# Editing a minibinder against CpaE

The target is the pilus assembly protein CpaE from Actinomycetes, possibly a single domain of it: MLSTELARRLLDAGLNWSPLPGDRFVVDRPALGEEVFYLADMTVEVHTFVGGSVIGFNGVTEWALDSVNLEETLWLPREDQLRAVLGHDFVGLGMQGREYAVVALVEGASQTFVHPDAEEAYGLALLAVLRGRG

The starting design is an 87-residue minibinder: MPEIESAELIEADRYEKNGREIYSGIFLVRFDGRDYYVIIQVDRSKDYEVVFVAVTGMSEEQYEALKPALDEMIDELLSEFGEEWNQ

Predicted structure:
Amino acid sequence: MLSTELARRLLDAGLNWSPLPGDRFVVDRPALGEEVFYLADMTVEVHTFVGGSVIGFNGVTEWALDSVNLEETLWLPREDQLRAVLGHDFVGLGMQGREYAVVALVEGASQTFVHPDAEEAYGLALLAVLRGRG
Amino acid sequence: MPEIESAELIEADRYEKNGREIYSGIFLVRFDGRDYYVIIQVDRSKDYEVVFVAVTGMSEEQYEALKPALDEMIDELLSEFGEEWNQ
């Protein structure tokens, strides 16, 4: 799993979170420690209760960003999400021994990022790419 | 089959964003002797529409068992701010 340290570096480098069901995040609150939250699928019908009160579920992703104060949340992108953000800067994925090797274009030059965890390797590549985009 | 053993509201917040009033609760929920955290947020401006739910490490079966209990958890959250909705 992508480390919270690297996830914070990605945030500081300009990675934006557009929340989707199943996305992982942590909340910076002492009571929660380092518990990892998963955004639930909120696509449900509106319910009407006796007495006229209504409670409904809506999968509006814009509200997910507003729901948990953005200052207090840190997105933990998955491997596929990191790969998607890299986009055209992604060159390839390979192995160096028992480590994953992600190759990406950083300011037009190929660089290799190696880590035993694939998500961490992708994250390191994305960090370099984001910092290069300025 | 899985049943919630307890659900405790541990933090409650209210804030306004983009002209909407959001009530946010963090719950400590116990299933089968294990603790899980649940965040529930509702939009008071839209008749308490649930706009956000997030959970820690629940199985899909446990999450499905959580859904029917959400109404009671929302009621507890609203009571922290002196609001109630008829059941």

The site combines an exposed strand edge with a hydrophobic surface. Initially, binder strand 4 pairs with the target backbone at Y38 and A40, binder side chains rest against target F25, L32, F37 and W63, and binder E11 and D13 form salt bridges with target R29.

All structures and outcomes here are computed predictions, not experimental measurements. Each design is compared with the parent sequence, meaning the best one so far.

## Design 1: Y48N+A54I+Y63D

What Y48N+A54I+Y63D produces is much weaker predicted binding. In the parent sequence, binder Y48 grazes target I55, A54 lies against target F25 and F37, and Y63 rests on target A40. The variant cannot be placed reliably. Crowding at 54 or the loss of an aromatic ring could be responsible, but the edits cannot be separated.

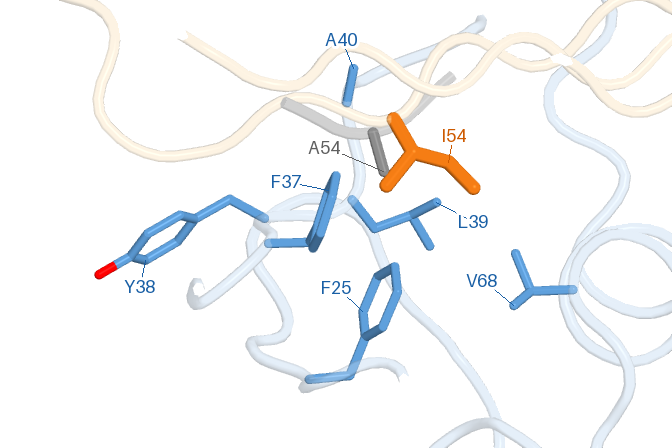
A54I near target F25 and F37, with the variant laid onto the earlier pose; the old side chain is gray, the new one orange and target residues blue. The close-ups each come from a single predicted structure, whose polar contacts are dashed; the discussion ignores those that don't recur across predictions.

## Design 2: R20L

Here is what R20L does to this binder: it raises predicted affinity. Both side chains, on strand 2, lie against target W63, but leucine offers the ring a hydrophobic partner without a charge.

The pose also shifts. Binder D47 and E49 gain backbone hydrogen bonds to target H47 and E45, while packing is lost at V51, F52 and V53. The longer strand pairing may account for part of the gain. R20L is carried forward.

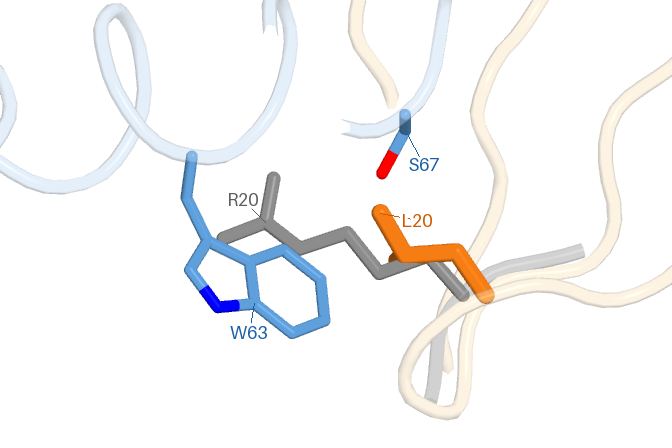
R20L beside target W63 and S67, with the old binder laid onto the new pose.

## Design 3: I39L

As a result of I39L, predicted affinity is gained. This strand 3 position touches target F37 before and after, so the contacts alone do not explain the gain. Leucine branches farther from the backbone and may fit the ring better. I39L joins the parent sequence.

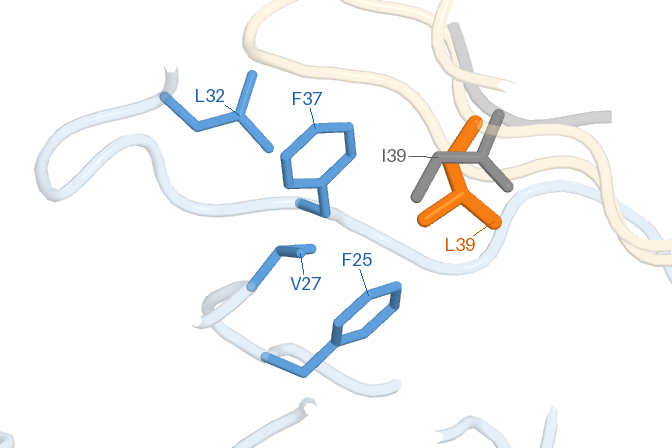
I39L among target F25, V27, L32 and F37.

## Design 4: E11R+E49W+V53A

In this binder, E11R+E49W+V53A sharply reduces predicted binding, leaving no dependable pose. Binder E11 had a salt bridge to target R29, while E49 paired with the backbone of target E45, and V53 with A40 and D41. A reversed charge, a bulky ring and a poorer strand former arrive together, so none can be singled out.

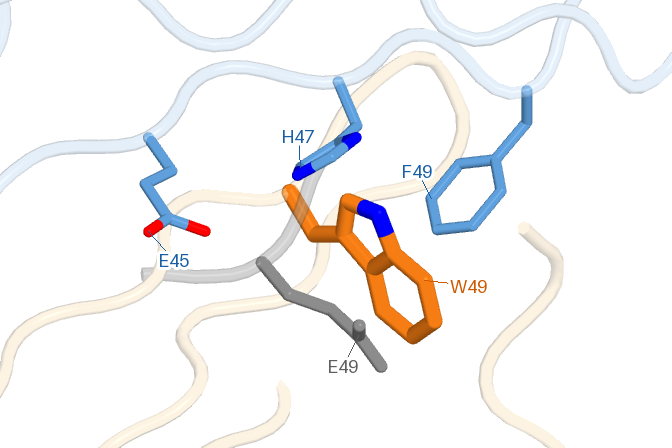
E49W near target E45, H47 and F49.

## Design 5: D13Y

What D13Y produces is much weaker modelled binding. On strand 1, a salt bridge with target R29 gives way to simple packing. The pose moves, and binder Y15, Q41 and D47 lose contacts with target E71, N69 and H47. Losing the charge and accommodating a large ring may both contribute.

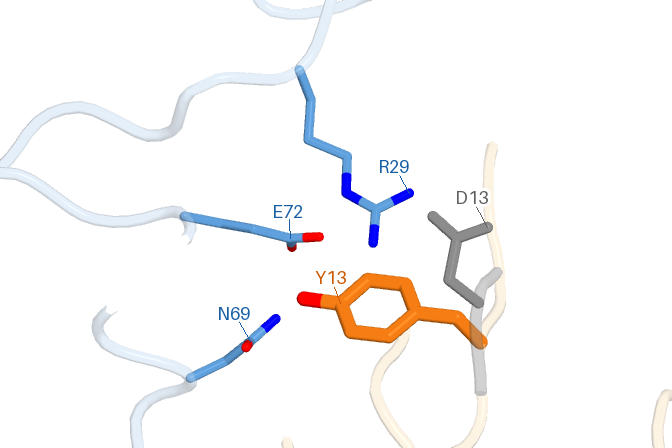
D13Y with target R29, N69 and E72.

## Design 6: E11L+D47V+V53Q

Here is what E11L+D47V+V53Q does: it greatly lowers predicted affinity, and no credible complex emerges. Leucine cannot keep the salt bridge to target R29. Binder D47, in a loop, and V53 bonded through their backbones to target H47 and A40/D41; new side chains might disturb that geometry. The individual costs are unknown.

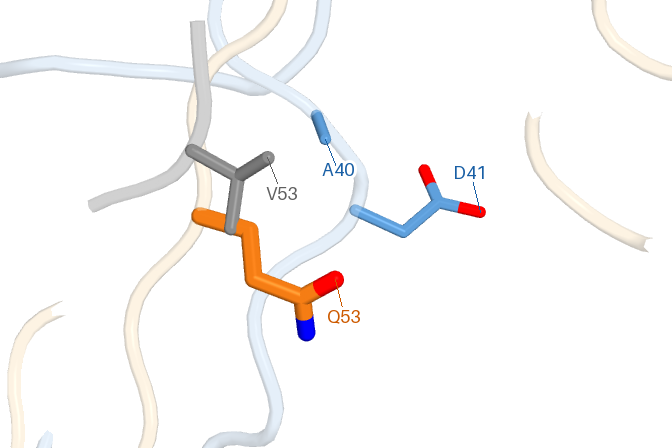
V53Q beside target A40 and D41.

## Design 7: E11R+Y15H+E49D

As a result of E11R+Y15H+E49D, predicted affinity is neither appreciably gained nor lost. Binder R11 puts a positive charge beside target R29, replacing the salt bridge. Meanwhile H15 adds a hydrogen bond to target E71, and D49 adds one to target H47 while preserving its backbone pairing.

These gains may offset the repulsion, or the bridge may matter little. Either way, E11R alone seems an unlikely explanation for design 4. The parent sequence stays.

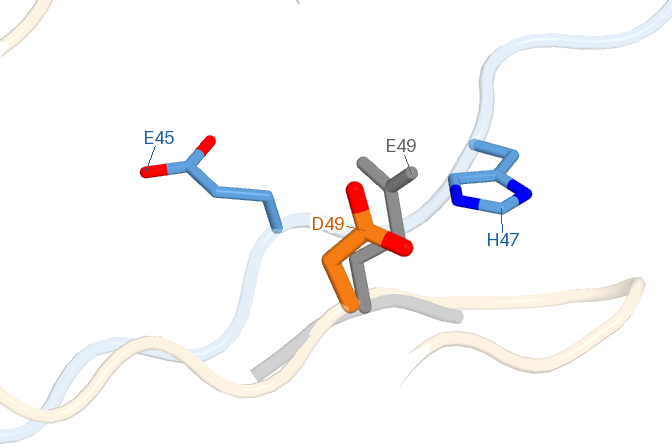
E49D beside target E45 and H47.

## Design 8: A54L

In this binder, A54L drastically reduces predicted binding, and the model finds no convincing placement. The alanine methyl on strand 4 nestles against target F25, F37 and L39. Leucine suits that hydrophobic chemistry, so size is the likely problem: it could push the paired strands apart.

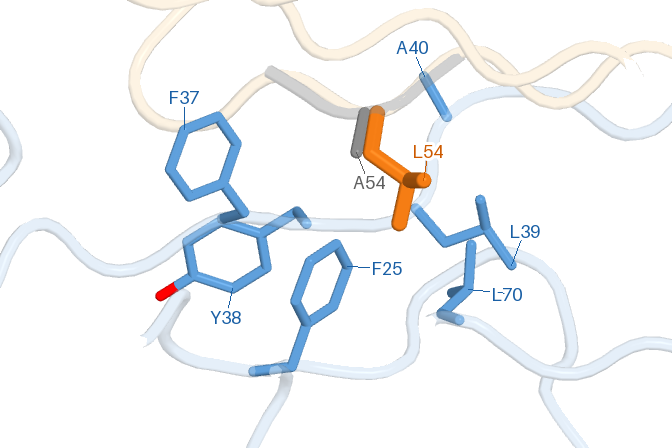
A54L near target F25, F37 and L39, with the variant laid onto the earlier pose.

## Design 9: L70I

What L70I produces is essentially unaltered predicted binding. In the current pose, neither side chain at this helix 1 position consistently reaches the target, which probably explains the tolerance. Binder V53 picks up packing against target D41 without evident benefit. The edit is not kept.

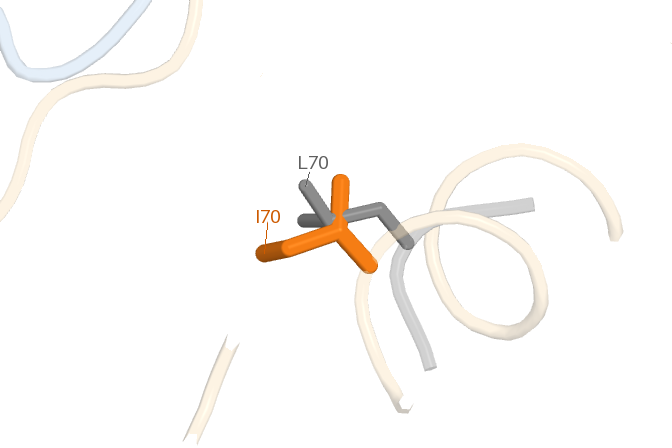
L70I, with no target residue close enough to draw.

## Design 10: V51A

Here is what V51A does: it lowers predicted affinity. The backbone hydrogen bond to target T43 survives, so contacts do not explain the loss. Valine favors strand geometry more than alanine does, and may help hold binder strand 4 in shape.

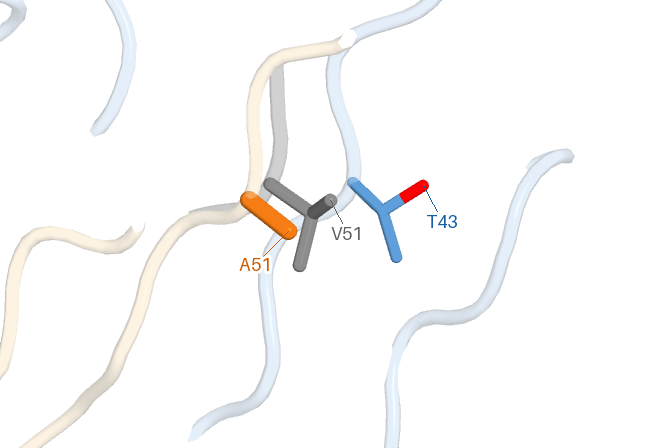
V51A opposite target T43.

## Design 11: Y37W

As a result of Y37W, predicted affinity is lost. Both rings, on strand 3, contact target L32, E35 and F37, but the pose shifts with tryptophan. Binder K46 gains a salt bridge to target E45, while Y15, K17 and Q41 lose their hold on target E71 and N69. The larger ring may displace the binder at a net cost.

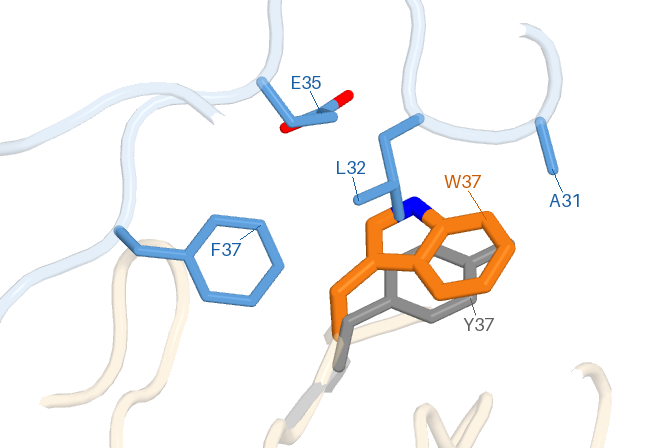
Y37W against target A31, L32, E35 and F37.

## Design 12: K17R+F52V+V55H

In this binder, K17R+F52V+V55H greatly boosts predicted binding. On strand 1, the lysine salt bridge to target E71 is replaced by arginine lying against target N69 and hydrogen bonding to its backbone. Binder V52 reaches the same target residues as phenylalanine did: L39, M42, V68 and L70. Binder H55 keeps the backbone bond to target Y38.

A compact, strand-favoring valine may seat better, and arginine may anchor the loop, but no variant isolates either effect. All three edits are carried forward.

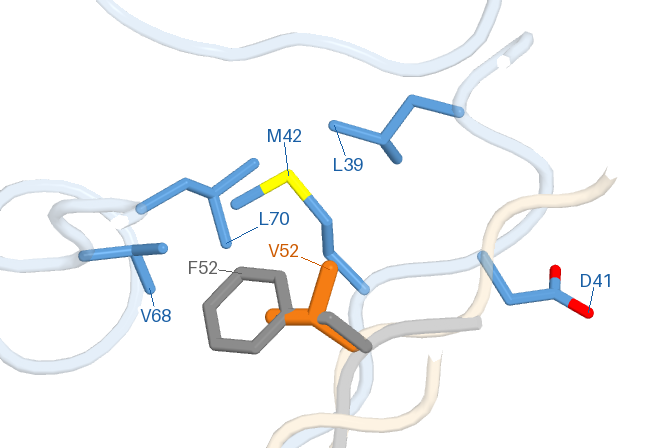
F52V among target L39, D41, M42, V68 and L70.

## Design 13: V50F

What V50F produces is weaker predicted binding. Valine on strand 4 touches target A64 and V68; phenylalanine also reaches M42, T43, V44 and L65. However, neighboring binder V52 loses target M42 and V68. The ring probably crowds a shared surface, so its extra contacts do not mean a better fit.

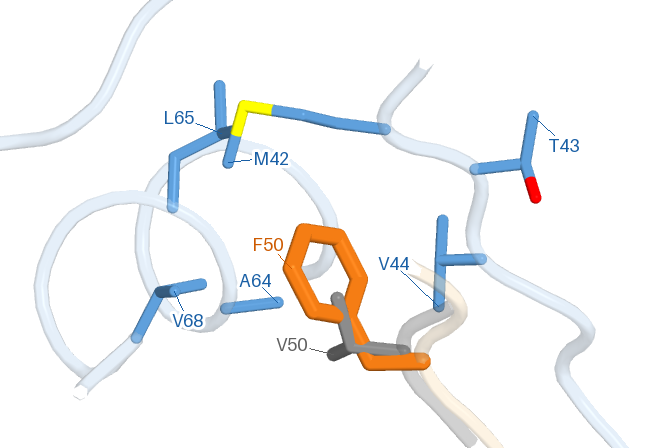
V50F among target M42, T43, V44, A64, L65 and V68.

## Design 14: Y48N

Here is what Y48N does by itself: it lowers predicted affinity. The tyrosine on strand 4 now covers target V60, W63 and A64. Small, polar asparagine only brushes W63 and the V44 to H47 stretch, suggesting a loss of useful hydrophobic burial.

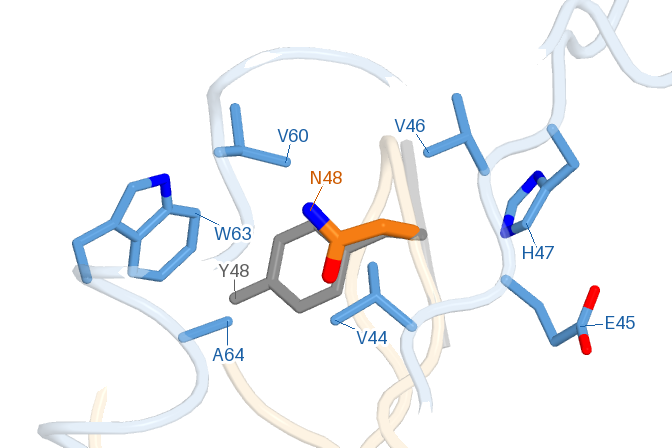
Y48N near target V44 to H47, V60, W63 and A64.

## Design 15: T56K

As a result of T56K, a great deal of predicted affinity is lost, and the pose becomes uncertain. Threonine, in the loop after strand 4, sits against target F37. A long, charged lysine may be hard to accommodate there, despite the acidic target E35 nearby.

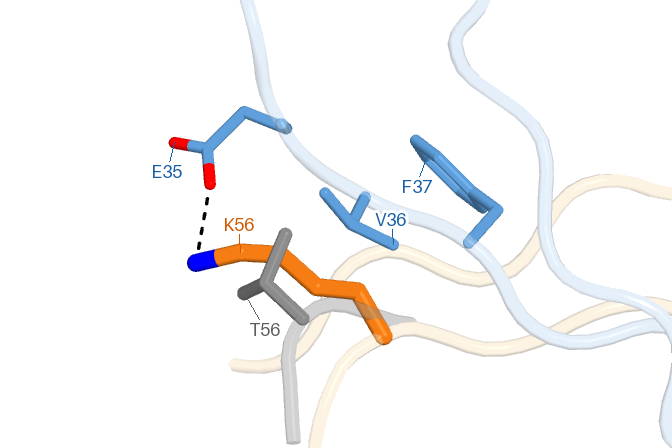
T56K near target E35, V36 and F37.

## Design 16: I26L+Y37H+A54V

In this binder, I26L+Y37H+A54V severely reduces predicted binding, with no trustworthy pose. All three edits face one patch: binder I26 touched target L32, Y37 touched L32, E35 and F37, and A54 touched F25 and F37. Crowding by valine would agree with design 8, though the other edits may contribute.

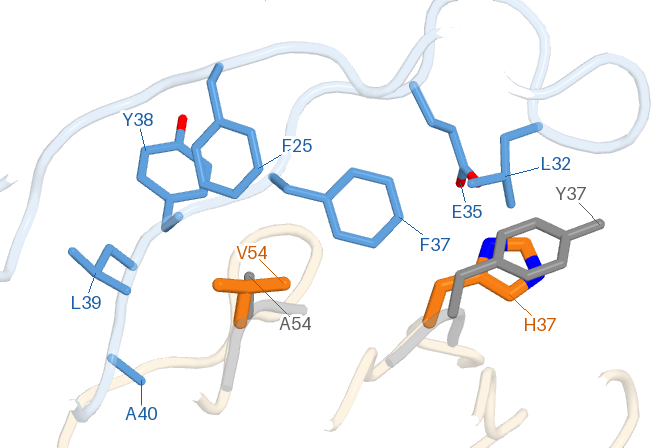
A54V and Y37H around target F25, L32, E35 and F37.

## Design 17: A54N

What A54N produces is far weaker predicted binding, again without a settled pose. Asparagine brings both bulk and a polar amide to the spot against target F25 and F37. Since hydrophobic replacements also fare badly, limited space is the simplest common explanation.

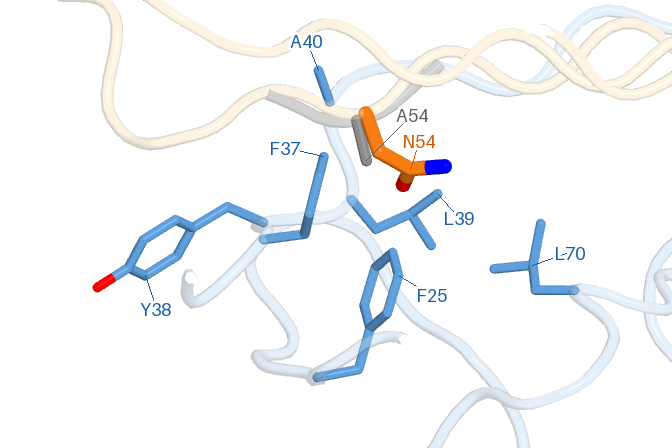
A54N near target F25, F37 and L39.

## Design 18: E11Q+D13E+I26K

Here is what E11Q+D13E+I26K does: it greatly lowers predicted affinity. Binder Q11 trades the bridge to target R29 for a hydrogen bond to the target A31 backbone. E13 bridges to R29, which D13 now only grazed. K26, on strand 2, still touches target L32, and adds a bond to its backbone and a salt bridge to target E35.

Elsewhere, binder Y37, R17 and Y15 lose contacts with target L32, N69 and E71. The new polar interactions apparently fail to compensate, though no single edit can be blamed.

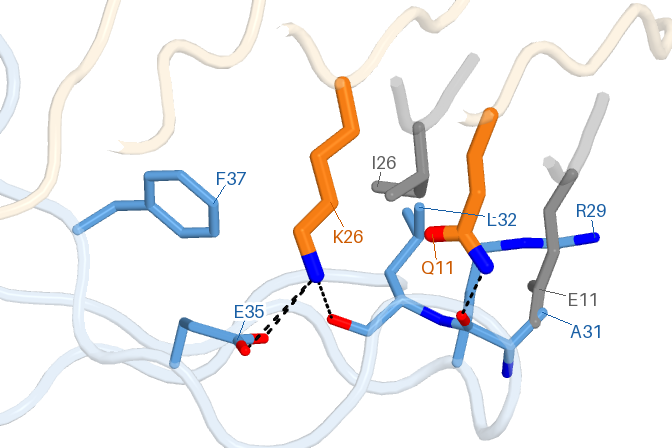
I26K and E11Q with target R29, A31, L32, E35 and F37.

## What CpaE wants from a binder

The best sequence is design 12, carrying K17R+R20L+I39L+F52V+V55H: MPEIESAELIEADRYERNGLEIYSGIFLVRFDGRDYYVLIQVDRSKDYEVVVVAHTGMSEEQYEALKPALDEMIDELLSEFGEEWNQ

It is predicted to bind far better than the start, with a confidently modelled interface.

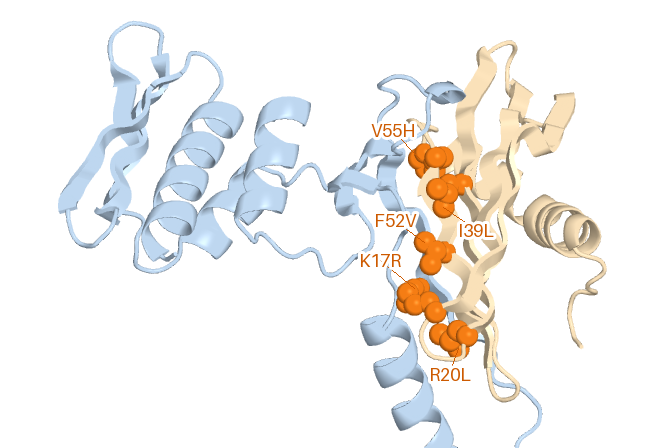
The final complex, with the target pale blue, the binder pale orange and side chains that differ from the start as orange spheres.

The predictions favor an extended strand pairing, with binder 47, 49, 51, 53 and 55 bonding to the target backbone between H47 and Y38. Side chains matter even there: valine is preferred to alanine at binder 51.

Between these positions, they favor a close hydrophobic fit. Binder 48 suits an aromatic ring over target V60, W63 and A64, binder 50 suits valine, and binder 54 needs the smallness of alanine against target F25 and F37. Around target L32 and F37, binder I26, Y37, L39 and T56 complete the packing. Leucine is preferred to arginine at binder 20, while R17, V52 and H55 are supported only as a set.

At the polar rim, the best design links binder E11 to target R29, and R17 and Q41 to the target N69 backbone, although the E11 bridge appears replaceable when other edits accompany its loss.

The predictions argue against enlarging binder 54, placing bulkier rings at 37 or 50, removing the ring at 48, and introducing tyrosine at 13 or lysine at 56. Added contacts are a poor guide when they come at the expense of the existing fit.